# A nanobody against a Singulisphaera acidiphila core-binding domain protein

The starting design is a 125-residue nanobody that sits against a mostly helical surface of a core-binding (CB) domain-containing protein from Singulisphaera acidiphila.

Starting design: EVQLVESGGGLVEAGGSLRLSCVASGLVSAIRSMAWFRQVPGQEREFVSHIRVADDRTYYADSVKGRFTISRDNAKNAMYLQMNELKPDDTAVYYCAAAYFTFDSIPDEELYGFWGQGTQVTVSS

Target: MAIPILGPEFDMASSTYDPKTGKARVFFRYGGRQCNRTVKVKSARAADALCETIDQTIADLERGRLALPPDANIVTFIVSGGTVVQNTTQAASPEAVTLADLFERYRTDSPPHLEASTRKMQEIHFRRLLEVFPLKSVKAFDKAAAQEYVSRRVKQRYRGKPIQRETIAKELKTLRQAWSWIATRCQDVTPPTFVLERVMNSTRIAERPSGA

Folding the sequences together gives this model.
Amino acid sequence: MAIPILGPEFDMASSTYDPKTGKARVFFRYGGRQCNRTVKVKSARAADALCETIDQTIADLERGRLALPPDANIVTFIVSGGTVVQNTTQAASPEAVTLADLFERYRTDSPPHLEASTRKMQEIHFRRLLEVFPLKSVKAFDKAAAQEYVSRRVKQRYRGKPIQRETIAKELKTLRQAWSWIATRCQDVTPPTFVLERVMNSTRIAERPSGA
Amino acid sequence: EVQLVESGGGLVEAGGSLRLSCVASGLVSAIRSMAWFRQVPGQEREFVSHIRVADDRTYYADSVKGRFTISRDNAKNAMYLQMNELKPDDTAVYYCAAAYFTFDSIPDEELYGFWGQGTQVTVSS
């Protein structure tokens, strides 16, 4: 059994505040999920106050003093102190979650007990994905995007040799695994919409004509 | 895609100083980390220093801590390595590297997708 994560009370909200941007990333857990949200705040003190609001709101939810509405975005509801149900008014696109953002969230909230070699392999796969799609949003990563990834990757070389299909499939598998993990941790990331087998099969057909 | 060009290498006596520069071009807005690596022919590349673009957090190899300083100039899309108290063991080709991903610790060279062609630093005894 791997060593448990050591640190301060993990059930309490915390934040990192960047005074240059006026943004804080808040972290909390609810219902067994690790969640985070970047918010604009006026100060480090305001970030601390937000964490206190999050803690109180979670306590109220757990005690039954506050009910989560059935269609609520849970992260938005908790961060607002239970006053905003959906991120709809001036829901300025919370900046669309990009693949880079997804991978950074996964880095900070990855599955416990990952072997170091597995983590290194995942990060290499993240690098390859981001080199093809440096600015792509998670929401825009559908079956067509996955097919495009395969089509572009098969044209690349690694140390002069063609990239194997199995390698490309592993890269997309890593994406789906990281994505699914984060989606189960917070509701502001929807689950993956593509099926790896169908992507690889349909792209195999396309490869034959262009490879000749 | 990102292109990186290093400059500032040269010959210097032990105890001297050099400042390396790396200028990035292309899709620079997607860069999230930049690093310096160095290599002696016949040896593996060695991590020297890393800087995170978002908050300028820096990391150094133990062999250069206290002697080398990494910095950035966002307006010029440039990264620098100030090297003080140079030793003959610092003789190497120095490479600038960049990635679209942020790393917590000393990353493996495999994690960087963009590299410059390198600049020679030679420290004489």
């Amino acid at each position: 059994m791997a060593i448990p994560i050591l640190g301060p009370e993990f059930d309490m909200a915390s934040s990192t505040y960047d005074p240059k941007t006026g943004k804080a990333r808040v972290f909390f857990r609810y219902g067994g999920r690790q969640c985070n949200r970047t918010v604009k705040v006026k100060s480090a003190r305001a970030a601390d106050a937000l964490c206190e609001t999050i803690d109180q709101t979670i306590a109220d939810l757990e005690r039954g003093r506050l009910a989560l509405p059935p269609d609520a975005n849970i992260v938005t509801f908790i961060v607002s102190g239970g006053t905003v149900v959906q991120n709809t008014t001036q829901a300025a696109s919370p900046e669309a979650v990009t693949l880079a953002d997804l991978f950074e969230r996964y880095r900070t909230d990855s599955p416990p007990h990952l072997e170091a070699s597995t983590r290194k392999m995942q990060e290499i796969h993240f690098r390859r994905l981001l080199e093809v799609f440096p600015l792509k949003s998670v929401k825009a990563f559908d079956k067509a995007a996955a097919q495009e990834y395969v089509s572009r990757r098969v044209k690349q070389r690694y140390r002069g040799k063609p990239i194997q299909r199995e390698t490309i499939a592993k890269e997309l598998k890593t994406l789906r695994q990281a994505w699914s993990w984060i989606a189960t941790r917070c509701q502001d990331v929807t689950p993956p919409t593509f099926v790896l087998e169908r992507v690889m099969n349909s792209t195999r057909i396309a490869e034959r004509p262009s490879g000749a | 895609e990102v292109q990186l060009v290093e400059s500032g290498g040269g010959l210097v006596e032990a105890g001297g100083s050099l400042r390396l520069s790396c200028v990035a071009s292309g899709l620079v807005s997607a860069i999230r980390s930049m690093a310096w690596f160095r290599q002696v022919p016949g040896q593996e590349r060695e991590f020297v220093s890393h800087i995170r673009v978002a908050d300028d957090r820096t990391y150094y190899a133990d062999s250069v801590k206290g002697r080398f300083t990494i910095s950035r100039d966002n307006a010029k899309n440039a990264m620098y390595l100030q090297m003080n108290e140079l030793k003959p063991d610092d003789t190497a080709v120095y490479y600038c590297a960049a990635a679209y991903f942020t790393f917590d610790s000393i990353p493996d060279e495999e994690l960087y997708g963009f590299w410059g062609q390198g600049t020679q630093v030679t420290v004489s005894s």

CDR3 supplies most of the interface. Its Phe101 nestles among target Phe103, Glu104, Arg107, Glu123, Phe126 and Leu130, while its Asp104 pairs with target Arg107, and its Asp108 and Glu110 with target Lys120. In CDR1, Arg32 forms salt bridges with target Asp101 and Glu104.

All structures and effects on binding here are computed predictions, not measurements. Numbering is sequential along each chain and follows no antibody scheme. Each variant makes substitutions in the incumbent, the best binder so far.

## Arginine 32 to tyrosine, phenylalanine 101 to glycine, tyrosine 112 to phenylalanine, glycine 113 to isoleucine

This variant is predicted to be a far weaker binder than the incumbent. It cannot be placed reliably, so its contacts are unknown. Losing both the Phe101 ring and the Arg32 charge from the binder is a plausible cause.

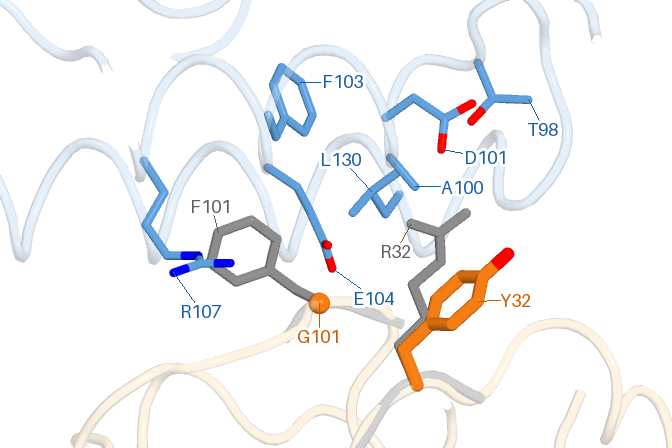
Phenylalanine 101 to glycine and arginine 32 to tyrosine, overlaid on the earlier pose near target Asp101, Glu104 and Leu130, with old side chains gray, new ones orange and target residues blue. Dashes in these pictures mark polar contacts in a single prediction; the text goes by what most predictions agree on, which may be fewer bonds.

## Arginine 32 to aspartate, tyrosine 100 to lysine, phenylalanine 101 to tyrosine, aspartate 104 to glutamate

Under these substitutions, predicted affinity moves sharply downward, and no dependable pose emerges. Binder Asp32 would face the acids that arginine paired with, and Lys100 gives up a ring that lay against target Leu130 and Pro134. Either could contribute.

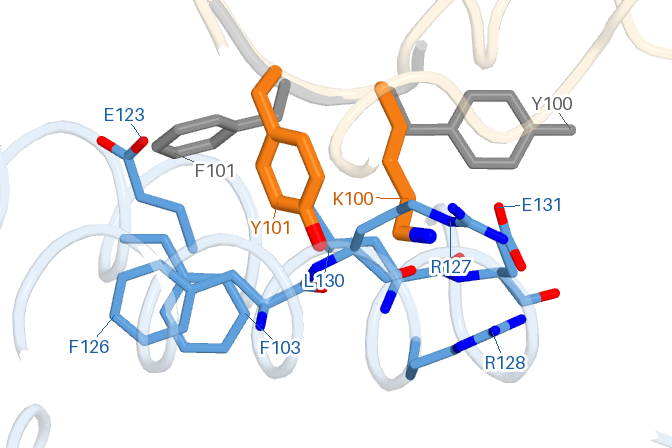
Phenylalanine 101 to tyrosine and tyrosine 100 to lysine, overlaid on the earlier pose near target Phe126, Leu130 and Glu131.

## Aspartate 108 to asparagine, leucine 111 to arginine, glycine 113 to proline

Modelled binding drops steeply with this set, and the placement is uncertain. Removing an acid beside target Lys120 while adding a base nearby probably spoils the charge match, and proline may distort the loop.

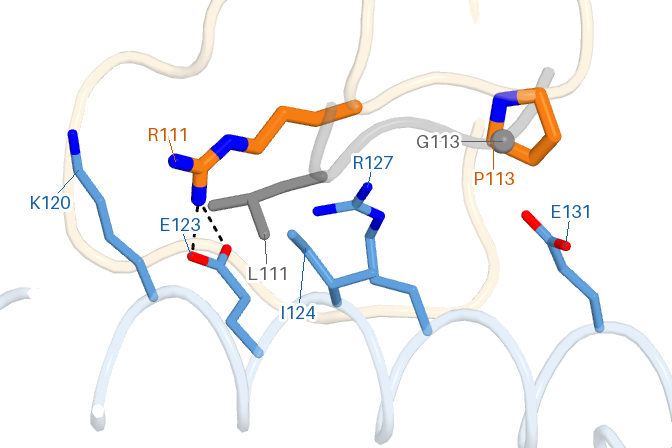
Leucine 111 to arginine and glycine 113 to proline, near target Lys120, Ile124 and Arg127.

## Threonine 102 to tryptophan

The tryptophan variant is predicted to bind more strongly and becomes the incumbent. Threonine's hydrogen bonds to target Glu104 and Arg107 give way to an indole resting against Arg107. Binder Phe103 and Asp104 gain contacts with target Glu123, while binder Leu111 loses its packing. The gain may reflect the favorable pairing of an aromatic ring with arginine, or the changed contacts along the loop.

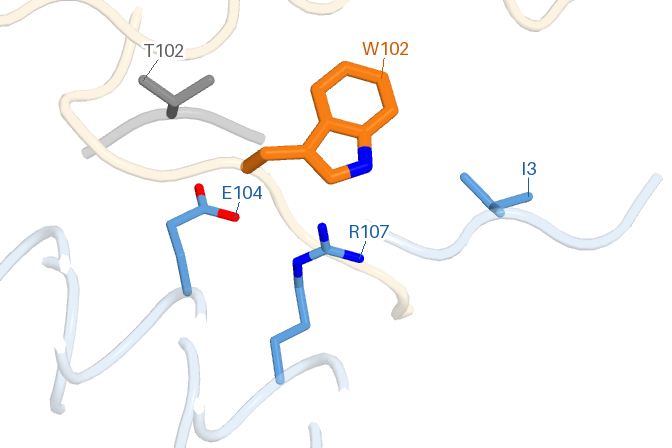
Threonine 102 to tryptophan, beside target Glu104 and Arg107.

## Alanine 30 to valine

Under this substitution, computed affinity moves far downward. Alanine only grazes target Pro134, whereas valine presses against both Pro134 and Leu135. However, the pose shifts, separating binder Leu27 from target Pro134 and binder Phe101 from target Arg107. The local gain seems to cost more elsewhere.

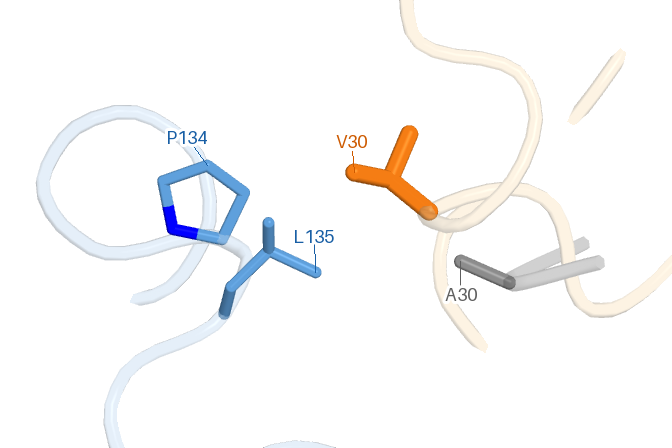
Alanine 30 to valine, beside target Pro134 and Leu135.

## Leucine 27 to phenylalanine, phenylalanine 101 to isoleucine, glutamate 110 to aspartate, tyrosine 112 to glutamate

Binding drops heavily in the model, leaving no trustworthy pose. Binder Ile101 may fill the aromatic site poorly, and the shorter Asp110 may fall short of target Lys120, but the effects cannot be separated.

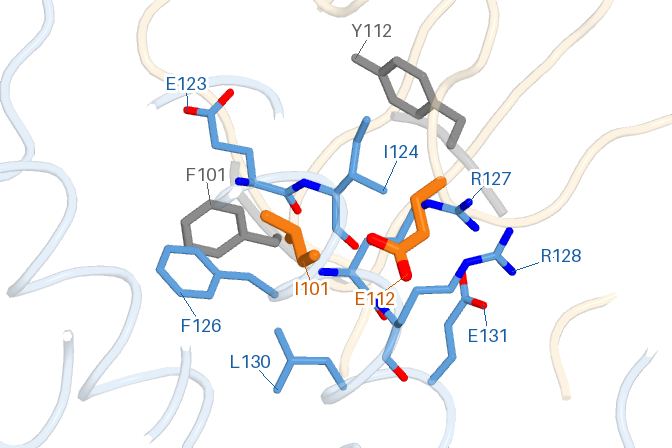
Phenylalanine 101 to isoleucine and tyrosine 112 to glutamate, overlaid on the earlier pose near target Phe126, Arg127 and Leu130.

## Arginine 52 to histidine, phenylalanine 101 to serine, serine 105 to leucine, glycine 113 to asparagine

This variant is expected to be a weaker binder than the incumbent. Binder His52 removes a like-charge approach to target Arg107, but Ser101 only skims the site the ring filled, and Leu105 loses serine's hydrogen bonds to target Glu123. The pose shifts, and the losses apparently outweigh any relief from repulsion.

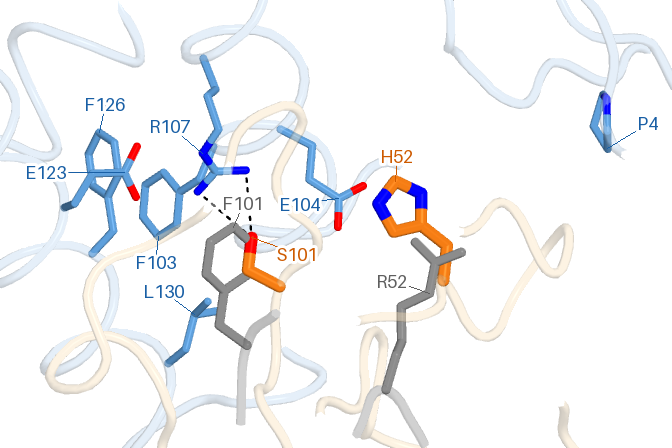
Phenylalanine 101 to serine and arginine 52 to histidine, near target Phe103, Arg107 and Leu130.

## Arginine 57 to phenylalanine, phenylalanine 101 to leucine, aspartate 108 to glutamate, glycine 113 to isoleucine

With these substitutions, predicted affinity moves a long way down. Binder Leu101 keeps the hydrophobic contacts with target Phe103, Phe126 and Leu130 but no longer lies against Glu104, Arg107 or Glu123. Binder Glu108 and Ile113 add packing, yet the pose shifts and Trp102 leaves target Arg107. Hydrophobicity alone may be insufficient at position 101.

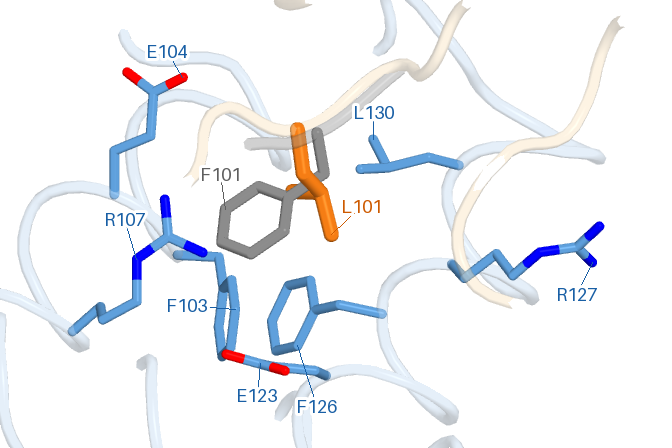
Phenylalanine 101 to leucine, among target Phe103, Phe126 and Leu130.

## Isoleucine 31 to leucine, aspartate 55 to asparagine, tryptophan 102 to threonine, isoleucine 106 to leucine

Modelled binding rises, and all four substitutions carry forward. Restored Thr102 lies against target Arg107, as tryptophan did, and binder Asp108 and Leu111 regain packing with target Lys120 and Glu123, respectively. The other substituted positions make no lasting target contact before or after, so their combined effect is presumably indirect, perhaps through loop shape.

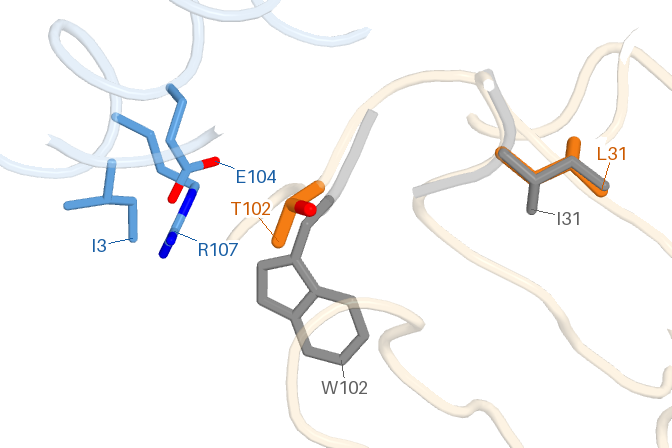
Tryptophan 102 to threonine and isoleucine 31 to leucine, with target Glu104 and Arg107.

## Alanine 30 to valine, proline 107 to glutamate, leucine 111 to valine

This variant is a stronger binder by prediction and replaces the incumbent. In a shifted pose, binder Val30 meets target Leu135, Val111 keeps leucine's contact with target Glu123, and Glu107 has no steady partner. Binder Phe101 gains target Arg127 and loses target Phe103. Valine 30 was very costly alone, so its effect seems to depend on the surrounding sequence.

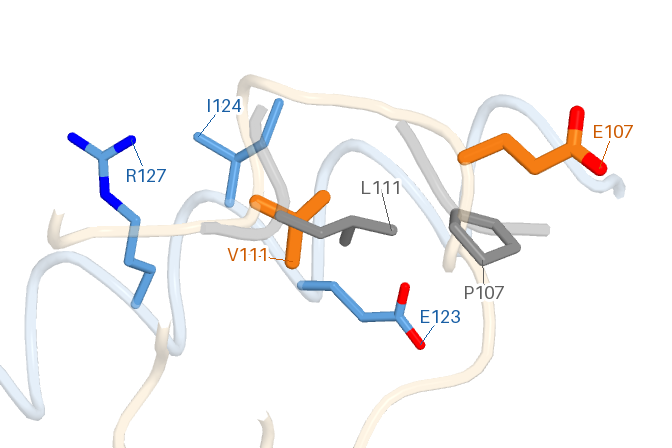
Leucine 111 to valine and proline 107 to glutamate near target Glu123, Ile124 and Arg127, with the old binder overlaid on the new pose.

## Leucine 27 to phenylalanine

Under this substitution, computed affinity hardly moves, and the incumbent stays. The ring keeps leucine's contact with target Pro134 and adds Pro69 and Leu135. The contacts do not explain why this broader packing brings no benefit.

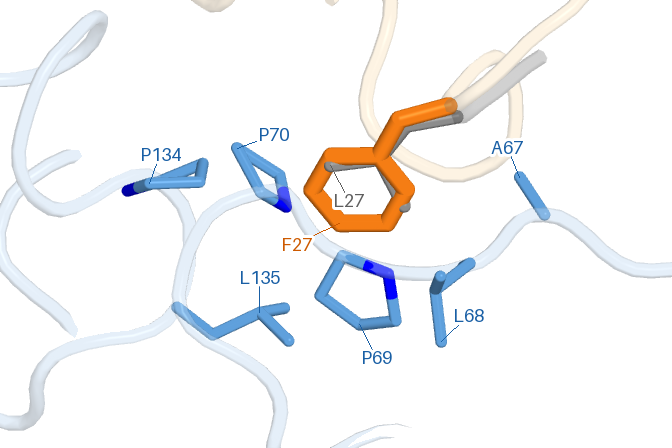
Leucine 27 to phenylalanine, near target Pro69, Pro134 and Leu135.

## Valine 111 to leucine

Predicted binding drops sharply with this reversal. Leucine reaches target Ile124 as well as Glu123, but the pose shifts and binder Glu110 loses its salt bridge to target Lys120. In this background, the smaller valine probably lets the loop seat better.

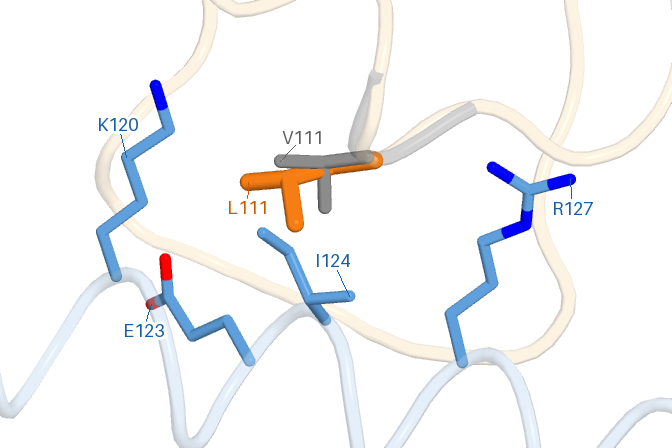
Valine 111 to leucine near target Lys120, Glu123 and Ile124, with the old binder overlaid on the new pose.

## Serine 29 to asparagine, arginine 52 to glutamate, phenylalanine 103 to glutamate, tyrosine 112 to glutamate

This variant is predicted to be much weaker than the incumbent and has no reliable placement. Binder Glu52 might suit target Arg107, but binder Glu103 replaces a ring lying against target Glu123 with a potentially repulsive charge.

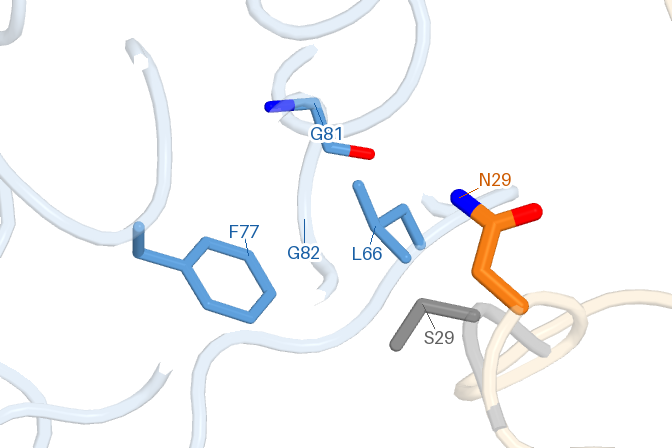
Serine 29 to asparagine, overlaid on the earlier pose near target Phe77 and Gly82.

## Phenylalanine 103 to leucine

With leucine here, modelled affinity moves downward. Both side chains touch target Glu123, though the flat ring may cover it better. Elsewhere, some contacts appear while binder Arg32 leaves target Ala100, so the cause is unclear.

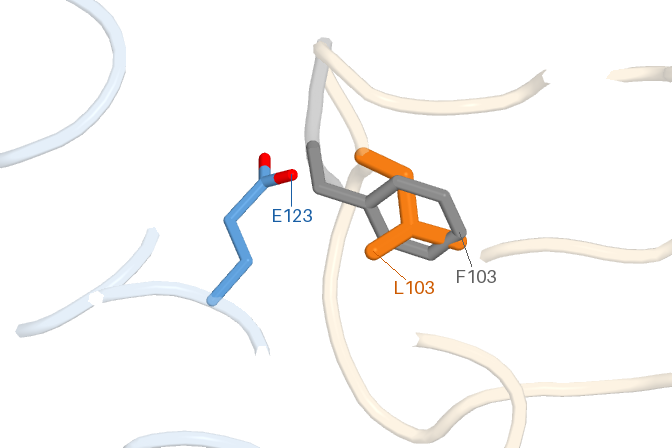
Phenylalanine 103 to leucine beside target Glu123, with the old binder overlaid on the new pose.

## Serine 105 to aspartate

Binding falls steeply, according to the model. Serine hydrogen-bonds to target Glu123, whereas aspartate only brushes Glu123 and Lys120. The pose shifts, and binder Val111 also loses target Glu123. Replacing a hydrogen-bond donor with an acid beside another acid is the likely cause.

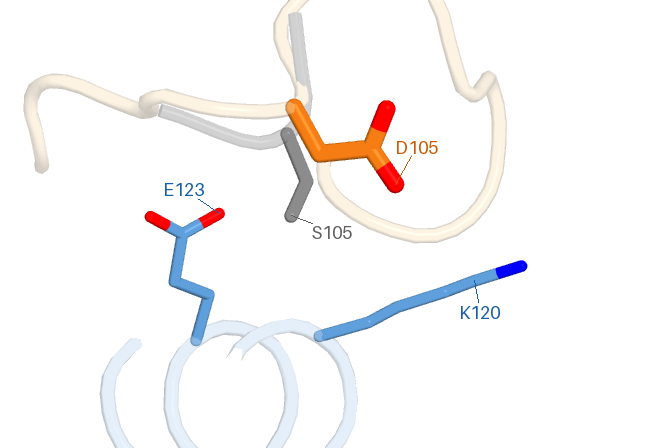
Serine 105 to aspartate, near target Lys120 and Glu123.

## The resulting design and what the target favors

The best design overall is: EVQLVESGGGLVEAGGSLRLSCVASGLVSVLRSMAWFRQVPGQEREFVSHIRVANDRTYYADSVKGRFTISRDNAKNAMYLQMNELKPDDTAVYYCAAAYFTFDSLEDEEVYGFWGQGTQVTVSS

It carries alanine 30 to valine, isoleucine 31 to leucine, aspartate 55 to asparagine, isoleucine 106 to leucine, proline 107 to glutamate and leucine 111 to valine. It is predicted to bind far better than the starting design, with a confidently modelled interface.

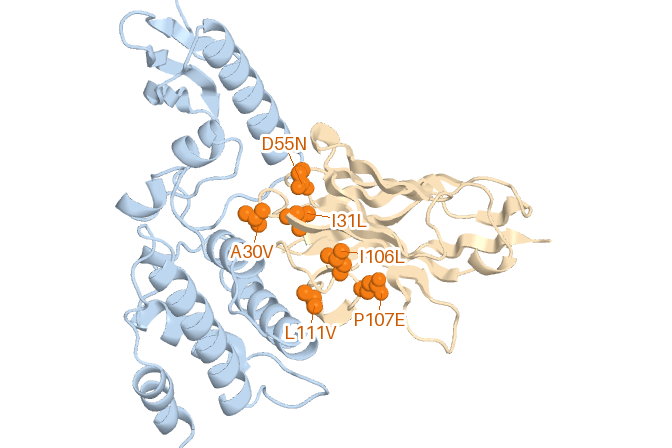
The final complex, with the target pale blue, the binder pale orange and side chains that differ from the start as orange spheres.

The predictions favor an aromatic CDR3 core, with Tyr100 against target Leu130 and Pro134, Phe101 against target Phe126 and Leu130, and Phe103 against target Glu123. Every replacement of binder Phe101 fares worse, although always alongside other substitutions. Around this core, the favored binder keeps acids at 104, 108 and 110 for target Arg107 and Lys120, a small hydrogen-bond donor at 105 for target Glu123, and Arg32 for target Asp101.

Binder position 111 favors compact valine in the final background, while 102 accommodates threonine or tryptophan and 27 accepts leucine or phenylalanine. The predictions argue against adding acids that face target Glu123, shrinking the central aromatics, or adding bulk that gains a local contact while displacing the rest of the interface.